Side-chain edits in a nanobody modelled against a Bacillus transcriptional regulator

The target is the anaerobic benzoate catabolism transcriptional regulator from Bacillus.

Target sequence: MASKEFGLYIKILREEKGFHSQRALSSKIGVSNATIARIERGETSASYETLCKMADVFSIDYRDLVDKQDSFEEPKEMTLHEKLKMLNEGQLRKINQLLDELLKGK

Starting nanobody, numbered sequentially along the chain: DVQLVESGGGLVQPGGSLRLSCAASGFIFSDYYVGWFRQAPGKEREFIGTINSSGRVFWYAVSEKGRFTISRDNSKNTLYLQMNSLRPEDTAVYYCARISADDDDDSSFYWGQGTLVTVSS

Co-folded model of the target and the binder:
Amino acid sequence: MASKEFGLYIKILREEKGFHSQRALSSKIGVSNATIARIERGETSASYETLCKMADVFSIDYRDLVDKQDSFEEPKEMTLHEKLKMLNEGQLRKINQLLDELLKGK
Amino acid sequence: DVQLVESGGGLVQPGGSLRLSCAASGFIFSDYYVGWFRQAPGKEREFIGTINSSGRVFWYAVSEKGRFTISRDNSKNTLYLQMNSLRPEDTAVYYCARISADDDDDSSFYWGQGTLVTVSS
């Protein structure tokens, strides 16, 4: 799960551990700089393998990184089905009316 | 110019409390994460915690469990660190930092000059 907060956590952690640039970290663990950059911007989550490599060079337990990534997960988006189940009868009537209009090609 | 000025450091007895402030200028304070680091003599800089721009998220090194609190007042452009139950091991220079979550590798961190906290009998 990609998260801006986890990306910030990684940025802060690498700075604390003496990796003052994304390239310094990426070169040490053998991943592309773009991979670190995307993780830090919250555009993608870190893979298990990448987390393990980071933990090794940071000299910390990889489970601390896994737990941190999980704790910063974005709120789960509700599926359409789940959203519909939460609506009352009047709300469902309005949604169905809108769907009828969209299905006419408008 | 981006400026971060820490204050409130000084000599305090073990078990005491201290409140540090960081006055920010030269940028839109409410748009950024801000946080606290410290560096004890002969040691590497240590992350304490940060607070986000749009809500409240406190996280800190495990060693500070329940003793430190970070807060911010966006109307005063000020970041705070409340430190309680201080111990000699908390002796360090304390730095505040502006942290850019979305910026490229350059300009990710802007540091203050630091304020010295000494915990001693």

All structures and binding outcomes described here are computational predictions, and none comes from an experiment.

The first design puts aspartate in place of Ser100, in the nanobody's CDR3 loop, and predicted affinity is essentially unchanged. Serine only grazes Lys11 of the target, and aspartate does the same. A carboxylate could in principle pair with that lysine, but no salt bridge forms. The starting sequence remains the parent, the best design so far and the one to which the next edit is made.

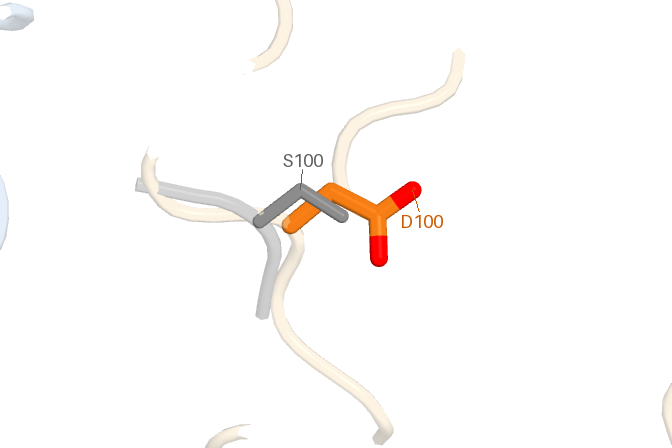
Aspartate in place of Ser100, with the old side chain gray and the new one orange; target residues, blue in other close-ups, are too distant to be drawn. Here and below, any dashes link polar atoms that lie close in one sampled model; the text goes by what most predictions agree on, which may be fewer bonds.

With tyrosine in place of Phe109, also in CDR3, predicted affinity holds level. The phenylalanine ring lies against Lys11, Ile12 and Glu15 on a target helix. Tyrosine keeps the contacts with Lys11 and Glu15 and adds a hydrogen bond to the glutamate, while the binder's Phe58 gains contact with target Leu8. However, binder positions 109 and 99 both lose touch with Ile12. The gains and losses may cancel, and the edit is not kept.

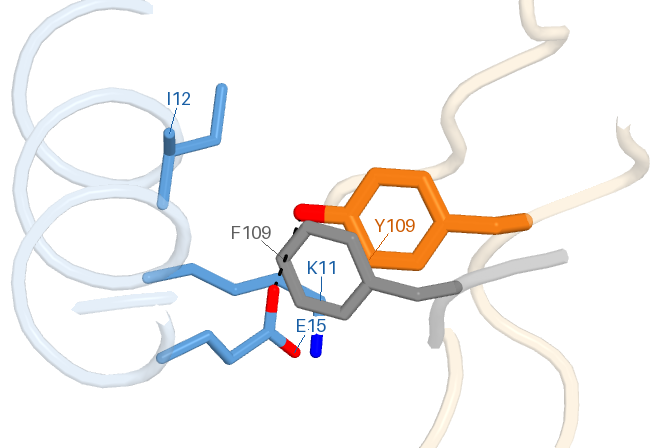
Tyrosine in place of Phe109, with target residues Lys11, Ile12 and Glu15.

Predicted affinity falls with glutamine in place of Phe109. The nanobody can no longer be placed reliably on the target, so there are no new contacts to compare. A flexible polar amide is probably a poor substitute for a ring that covers the target's Ile12 and the aliphatic parts of Lys11 and Glu15.

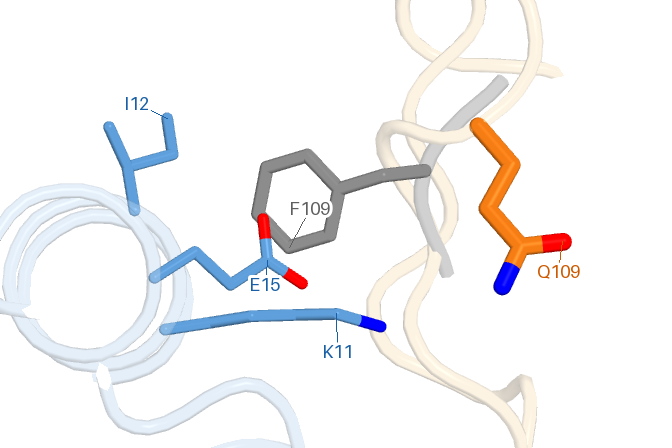
Glutamine in place of Phe109, with target residues Lys11, Ile12 and Glu15.

Lysine in place of Asp105 reverses a charge in CDR3 and leaves predicted affinity about where it was. The aspartate only brushes target Gln22, and the lysine finds no lasting partner. The nanobody shifts, so that its Asp104 forms a salt bridge with target Lys4 and rests against Arg41, while its Phe109 loses contact with Lys11 and Glu15. One set of interactions appears to be traded for another.

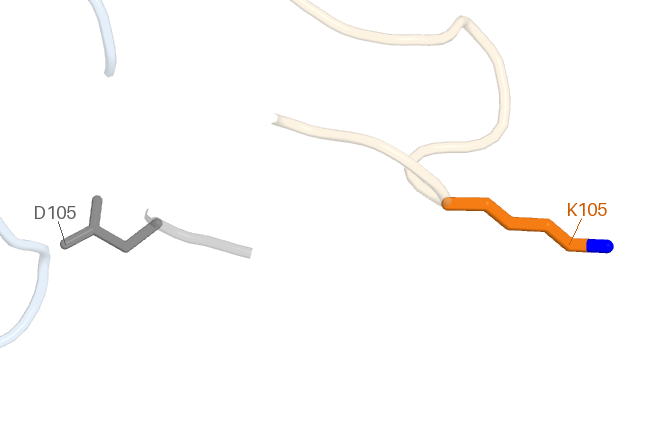
Lysine in place of Asp105, with the old binder superimposed on the new pose and no target residue near enough to draw.

The next design has valine in place of Ile99, in CDR3, and shows no appreciable change in predicted affinity. Isoleucine touches the target's Leu8 and Ile12. Valine, one carbon smaller, keeps Ile12 and, in a shifted pose, makes a backbone hydrogen bond to Lys11. The binder's Ser100 also bonds to Lys11, and its Trp59 reaches target Leu8 and Phe72, perhaps making up for the packing that valine gives up. The parent retains isoleucine.

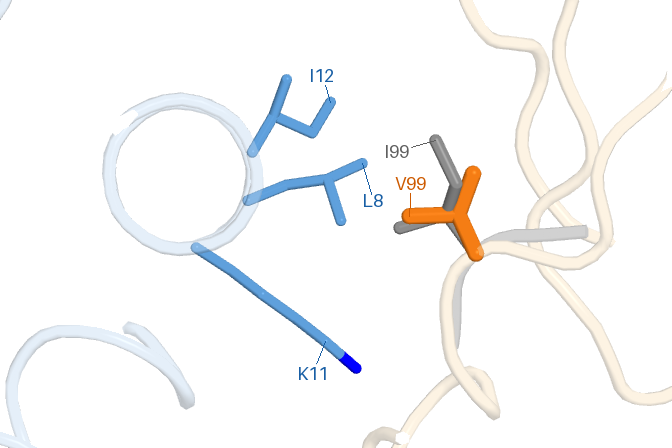
Valine in place of Ile99, beside Leu8, Lys11 and Ile12 of the target.

Phenylalanine in place of Asp103, in the middle of CDR3, likewise leaves predicted affinity steady. The aspartate has only marginal contact with target Lys11, and although the pose moves, the ring settles on nothing. A hydrophobic side chain presumably offers little without a surface to bury itself against.

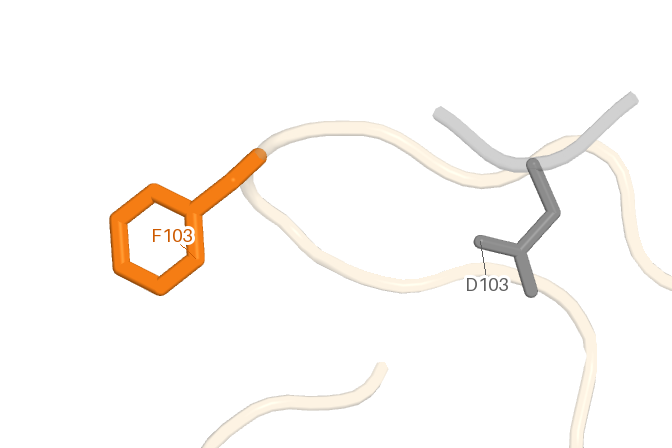
Phenylalanine in place of Asp103, with the old binder overlaid on the new pose and no target residue in range.

When aspartate stands in place of Ala101 in CDR3, predicted affinity neither rises nor falls to any real degree. Alanine sits at the fringe of the target's Lys11 and Glu40, whereas aspartate forms a salt bridge with Lys4. Exposed ion pairs often repay little more than the cost of shedding their water, which may be the case here.

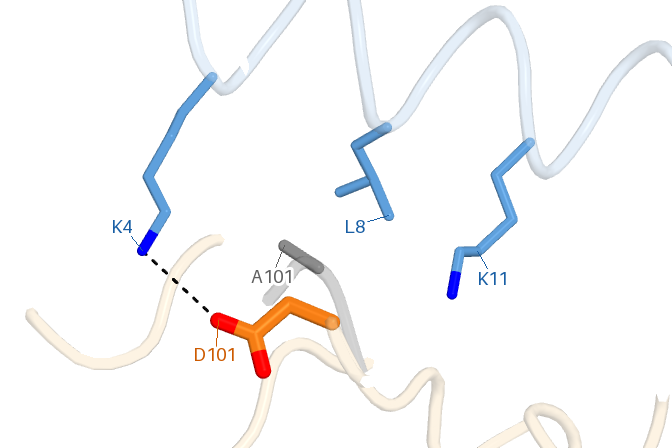
Aspartate in place of Ala101, with target residues Lys4, Leu8 and Lys11.

Threonine in place of Asp105 gives much the same predicted affinity as the parent. The faint contact with target Gln22 disappears, and threonine makes no stable contact of its own. As with lysine at this position, the pose shifts and the binder's Asp104 pairs with target Lys4, again without evident benefit.

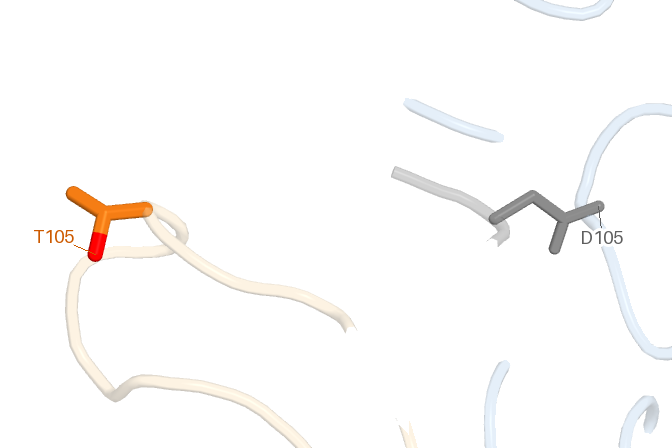
Threonine in place of Asp105, with the old binder superimposed on the new pose and no target residue close enough to show.

With tyrosine in place of Asp105, predicted affinity is again level. The nanobody repositions, and the ring lies against target Arg41 instead of skirting Gln22. Aromatic rings often sit well against arginine, but in this parent position 105 seems too loosely engaged for its chemistry to matter much. The starting sequence is still the parent.

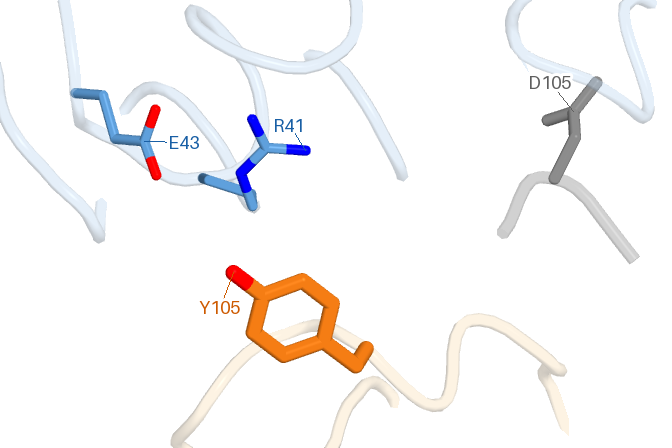
Tyrosine in place of Asp105, near target Arg41 and Glu43, with the old binder overlaid on the new pose.

Glycine in place of Ser107, further along CDR3, makes predicted affinity rise. Serine has no persistent contact with the target, while glycine forms a backbone hydrogen bond to the target's Arg14. Having no side chain, glycine can adopt backbone angles and fit spaces that other residues cannot, and this probably lets the loop approach the arginine. The edit is carried forward, and this design becomes the parent.

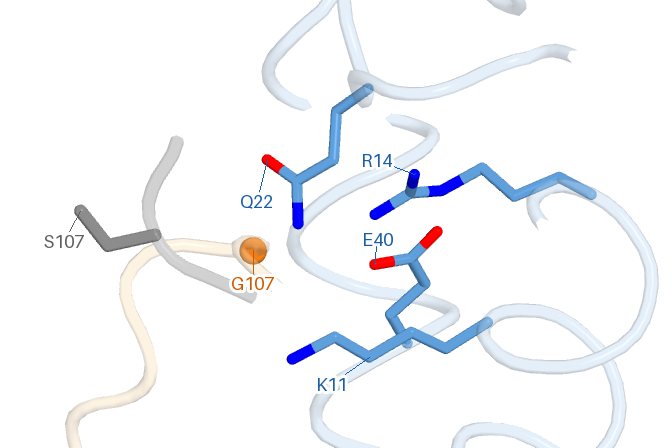
Glycine in place of Ser107, with target Lys11, Arg14, Gln22 and Glu40 and the old binder superimposed on the new pose.

In CDR2, valine in place of Phe58 causes predicted affinity to fall sharply. The phenylalanine rests against Glu5 of the target, and the valine design has no dependable binding pose. A short, branched side chain may fail to reach the helix, or may alter how CDR2 is supported. The contact with Glu5 does not by itself explain so large a loss.

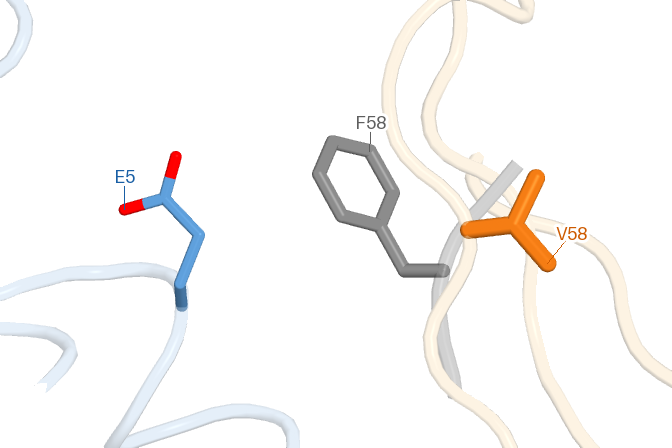
Valine in place of Phe58, with target residue Glu5.

Valine in place of Ile99, now made in the Gly107 parent, brings a rise in predicted affinity. Both residues make a backbone hydrogen bond to target Lys11 and lie against Ile12, so the contacts do not account for the gain. The same edit is neutral in the starting sequence, which suggests that the smaller side chain suits the loop as it sits with glycine at 107. The design carrying both Val99 and Gly107 becomes the parent.

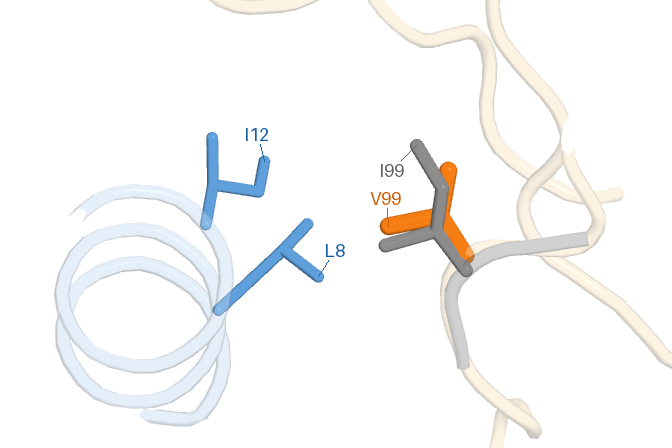
Valine in place of Ile99, beside Leu8 and Ile12 of the target.

Proline in place of Val57, in CDR2, lowers predicted affinity. Neither residue keeps a contact with the target, but the pose shifts and the effects reach CDR3. The binder's Val99 loses its backbone hydrogen bond to target Lys11, and its Ser100 and Ala101 lose their hydrogen bonds to Lys4. A new salt bridge from binder Asp104 to Lys11 and a main-chain hydrogen bond between binder Asp106 and target Gln22 apparently do not compensate. Proline restricts the backbone, and may thereby change how the neighbouring aromatic residues meet the target.

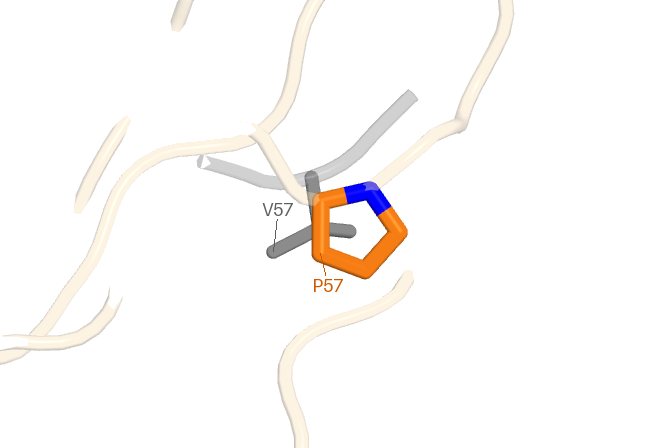
Proline in place of Val57, with no target residue near enough to draw.

Predicted affinity falls steeply with tyrosine in place of Gly107. The parent's backbone bonds to target Arg14 at this point, whereas the tyrosine design yields no trustworthy arrangement of the complex. Since glycine does better than both serine and tyrosine, the position probably calls for backbone freedom or minimal bulk.

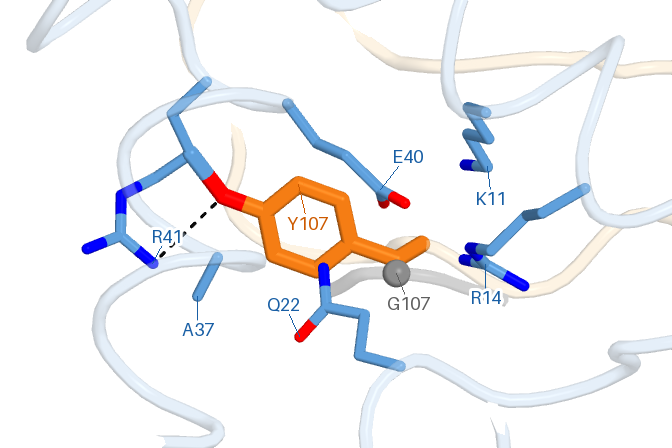
Tyrosine in place of Gly107, among target residues Lys11, Arg14, Gln22, Ala37, Glu40 and Arg41.

Arginine in place of Phe109 also produces a large fall in predicted affinity. The ring that spans the target's Lys11, Ile12 and Glu15 is gone, and the pose becomes uncertain. Arginine might have paired with Glu15, but it would also bring a positive charge close to Lys11 and onto nonpolar Ile12, which is a plausible source of the loss.

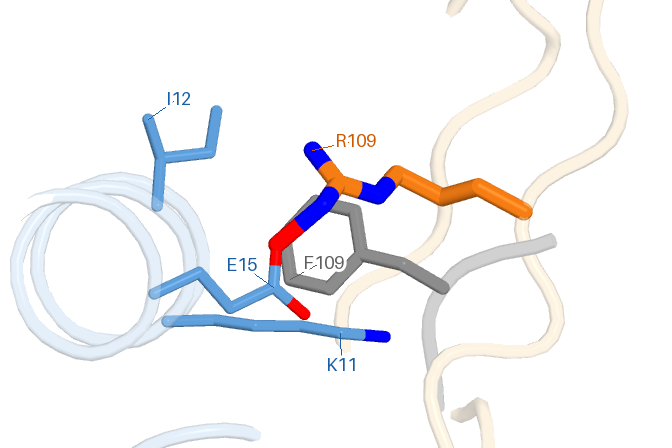
Arginine in place of Phe109, with target residues Lys11, Ile12 and Glu15.

With asparagine in place of Phe109, predicted affinity falls far below that of the parent, and again no reliable pose emerges. Asparagine is short and polar, and unlikely to cover the target helix from Lys11 to Glu15 as phenylalanine does. Tyrosine is tolerated here while glutamine, arginine and asparagine are not, so the aromatic ring seems to be what matters.

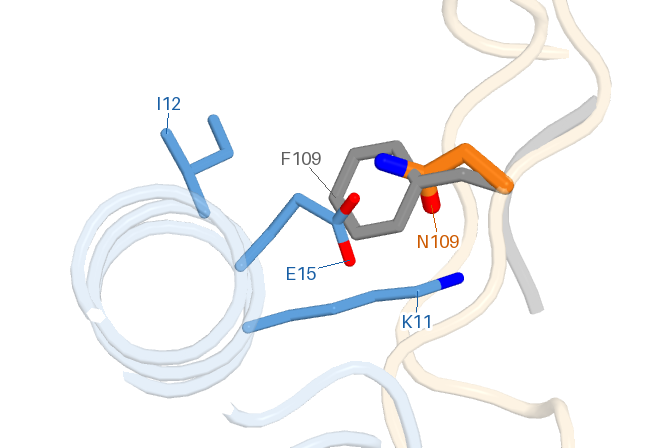
Asparagine in place of Phe109, with the variant laid over the earlier design's pose beside target Lys11, Ile12 and Glu15.

The next design carries lysine in place of Trp59, in CDR2, and its predicted affinity falls. Tryptophan lies across the target's Leu8 and Tyr9, while lysine holds no steady contact. The binder also loses the hydrogen bonds from Ser100 and Ala101 to target Lys4 and the salt bridge from Asp105 to Lys11. In exchange, its framework residue Phe37 meets target Ile12, its Ser100 bonds to Lys11, and its Asp106 makes a main-chain bond with Gln22. These evidently do not make up the difference, and a broad ring probably suits the nonpolar patch better than a charged chain.

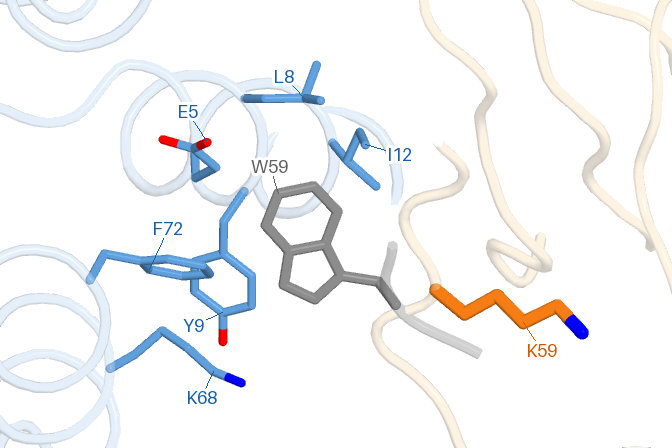
Lysine in place of Trp59, with target residues Glu5, Leu8, Tyr9, Ile12, Lys68 and Phe72.

Tyrosine in place of Asp105, repeated in the parent with Val99 and Gly107, makes predicted affinity fall sharply. Tyrosine again lies against target Arg41, but the aspartate it replaces now forms a salt bridge with Lys11. That bridge is lost, along with hydrogen bonds from the binder's Ser100 and Ala101 to target Lys4 and from its Ser108 backbone to Lys11. The edit is harmless in the starting sequence and costly here, probably because Asp105 has come to help hold CDR3 against these lysines.

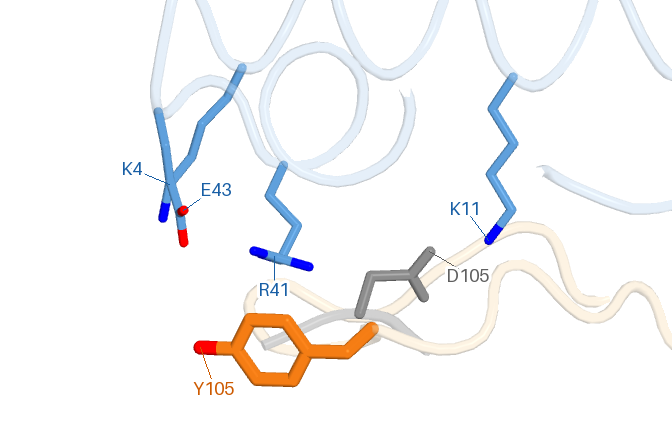
Tyrosine in place of Asp105, with target residues Lys4, Lys11, Arg41 and Glu43.

With glutamate in place of Asp102 in CDR3, predicted affinity rises. The edit preserves the charge and adds a methylene group, and both side chains only skim target Lys4. The other change is that the binder's Asp105 comes close to target Glu40, a meeting of like charges that would not be expected to help. The contacts therefore leave the gain unexplained. The edit is kept.

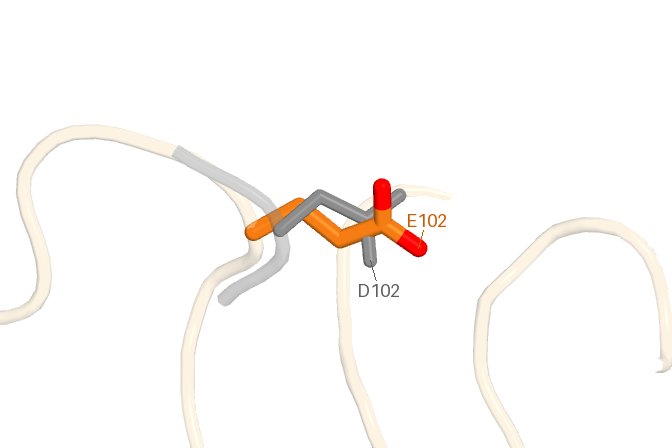
Glutamate in place of Asp102, with no target residue close enough to show.

This design, combining Val99, Glu102 and Gly107, is the best overall. Its predicted affinity is far above that of the starting nanobody, and its interface is modelled with confidence.

Final sequence: DVQLVESGGGLVQPGGSLRLSCAASGFIFSDYYVGWFRQAPGKEREFIGTINSSGRVFWYAVSEKGRFTISRDNSKNTLYLQMNSLRPEDTAVYYCARVSAEDDDDGSFYWGQGTLVTVSS

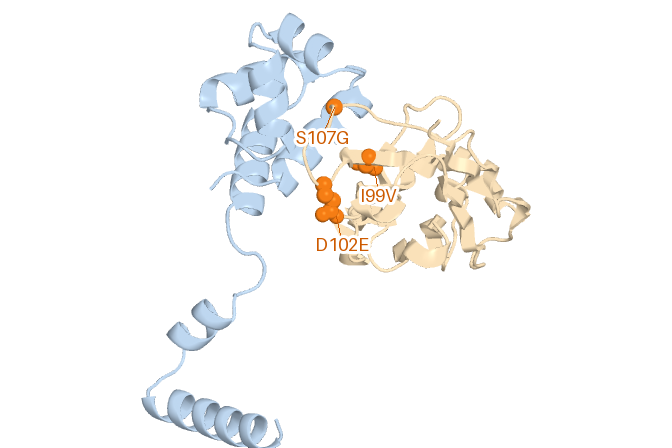
The whole final complex, with the target pale blue, the binder pale orange and the side chains that differ from the start shown as orange spheres.

Against this target, the predictions favor a binder that covers the helix from Glu5 to Glu16 with aromatic side chains. In the final design the binder's Phe109 spans target Lys11, Ile12 and Glu15, its Trp59 lies on Tyr9 and Ile12, and its Phe58 rests on Glu5. Every nonaromatic replacement tried at these positions lowers predicted affinity. The binder's Tyr33 against Leu8, Phe47 against Ile12 and Glu16, and Trp111 against Glu15 complete the surface, although no edit tests them.

In CDR3, the predictions favor compact residues and a backbone free to bond with the target's basic residues. Glycine at 107 reaches Arg14, and in its company valine is preferred to isoleucine at 99, next to target Lys11 and Ile12. The binder's Ser100 and Ala101 bond to Lys4, its Ser108 bonds to Lys11, and aspartate at 105 is worth preserving once it pairs with that same lysine. Glutamate is preferred to aspartate at 102, for reasons that remain unclear. The predictions argue against removing the rings at 58, 59 or 109, adding bulk at 107, or putting proline at 57, and they give little reward for an isolated new salt bridge to Lys4. They also favor retesting an edit whenever the loop around it changes, since a neutral edit in one parent can raise or lower predicted affinity in another.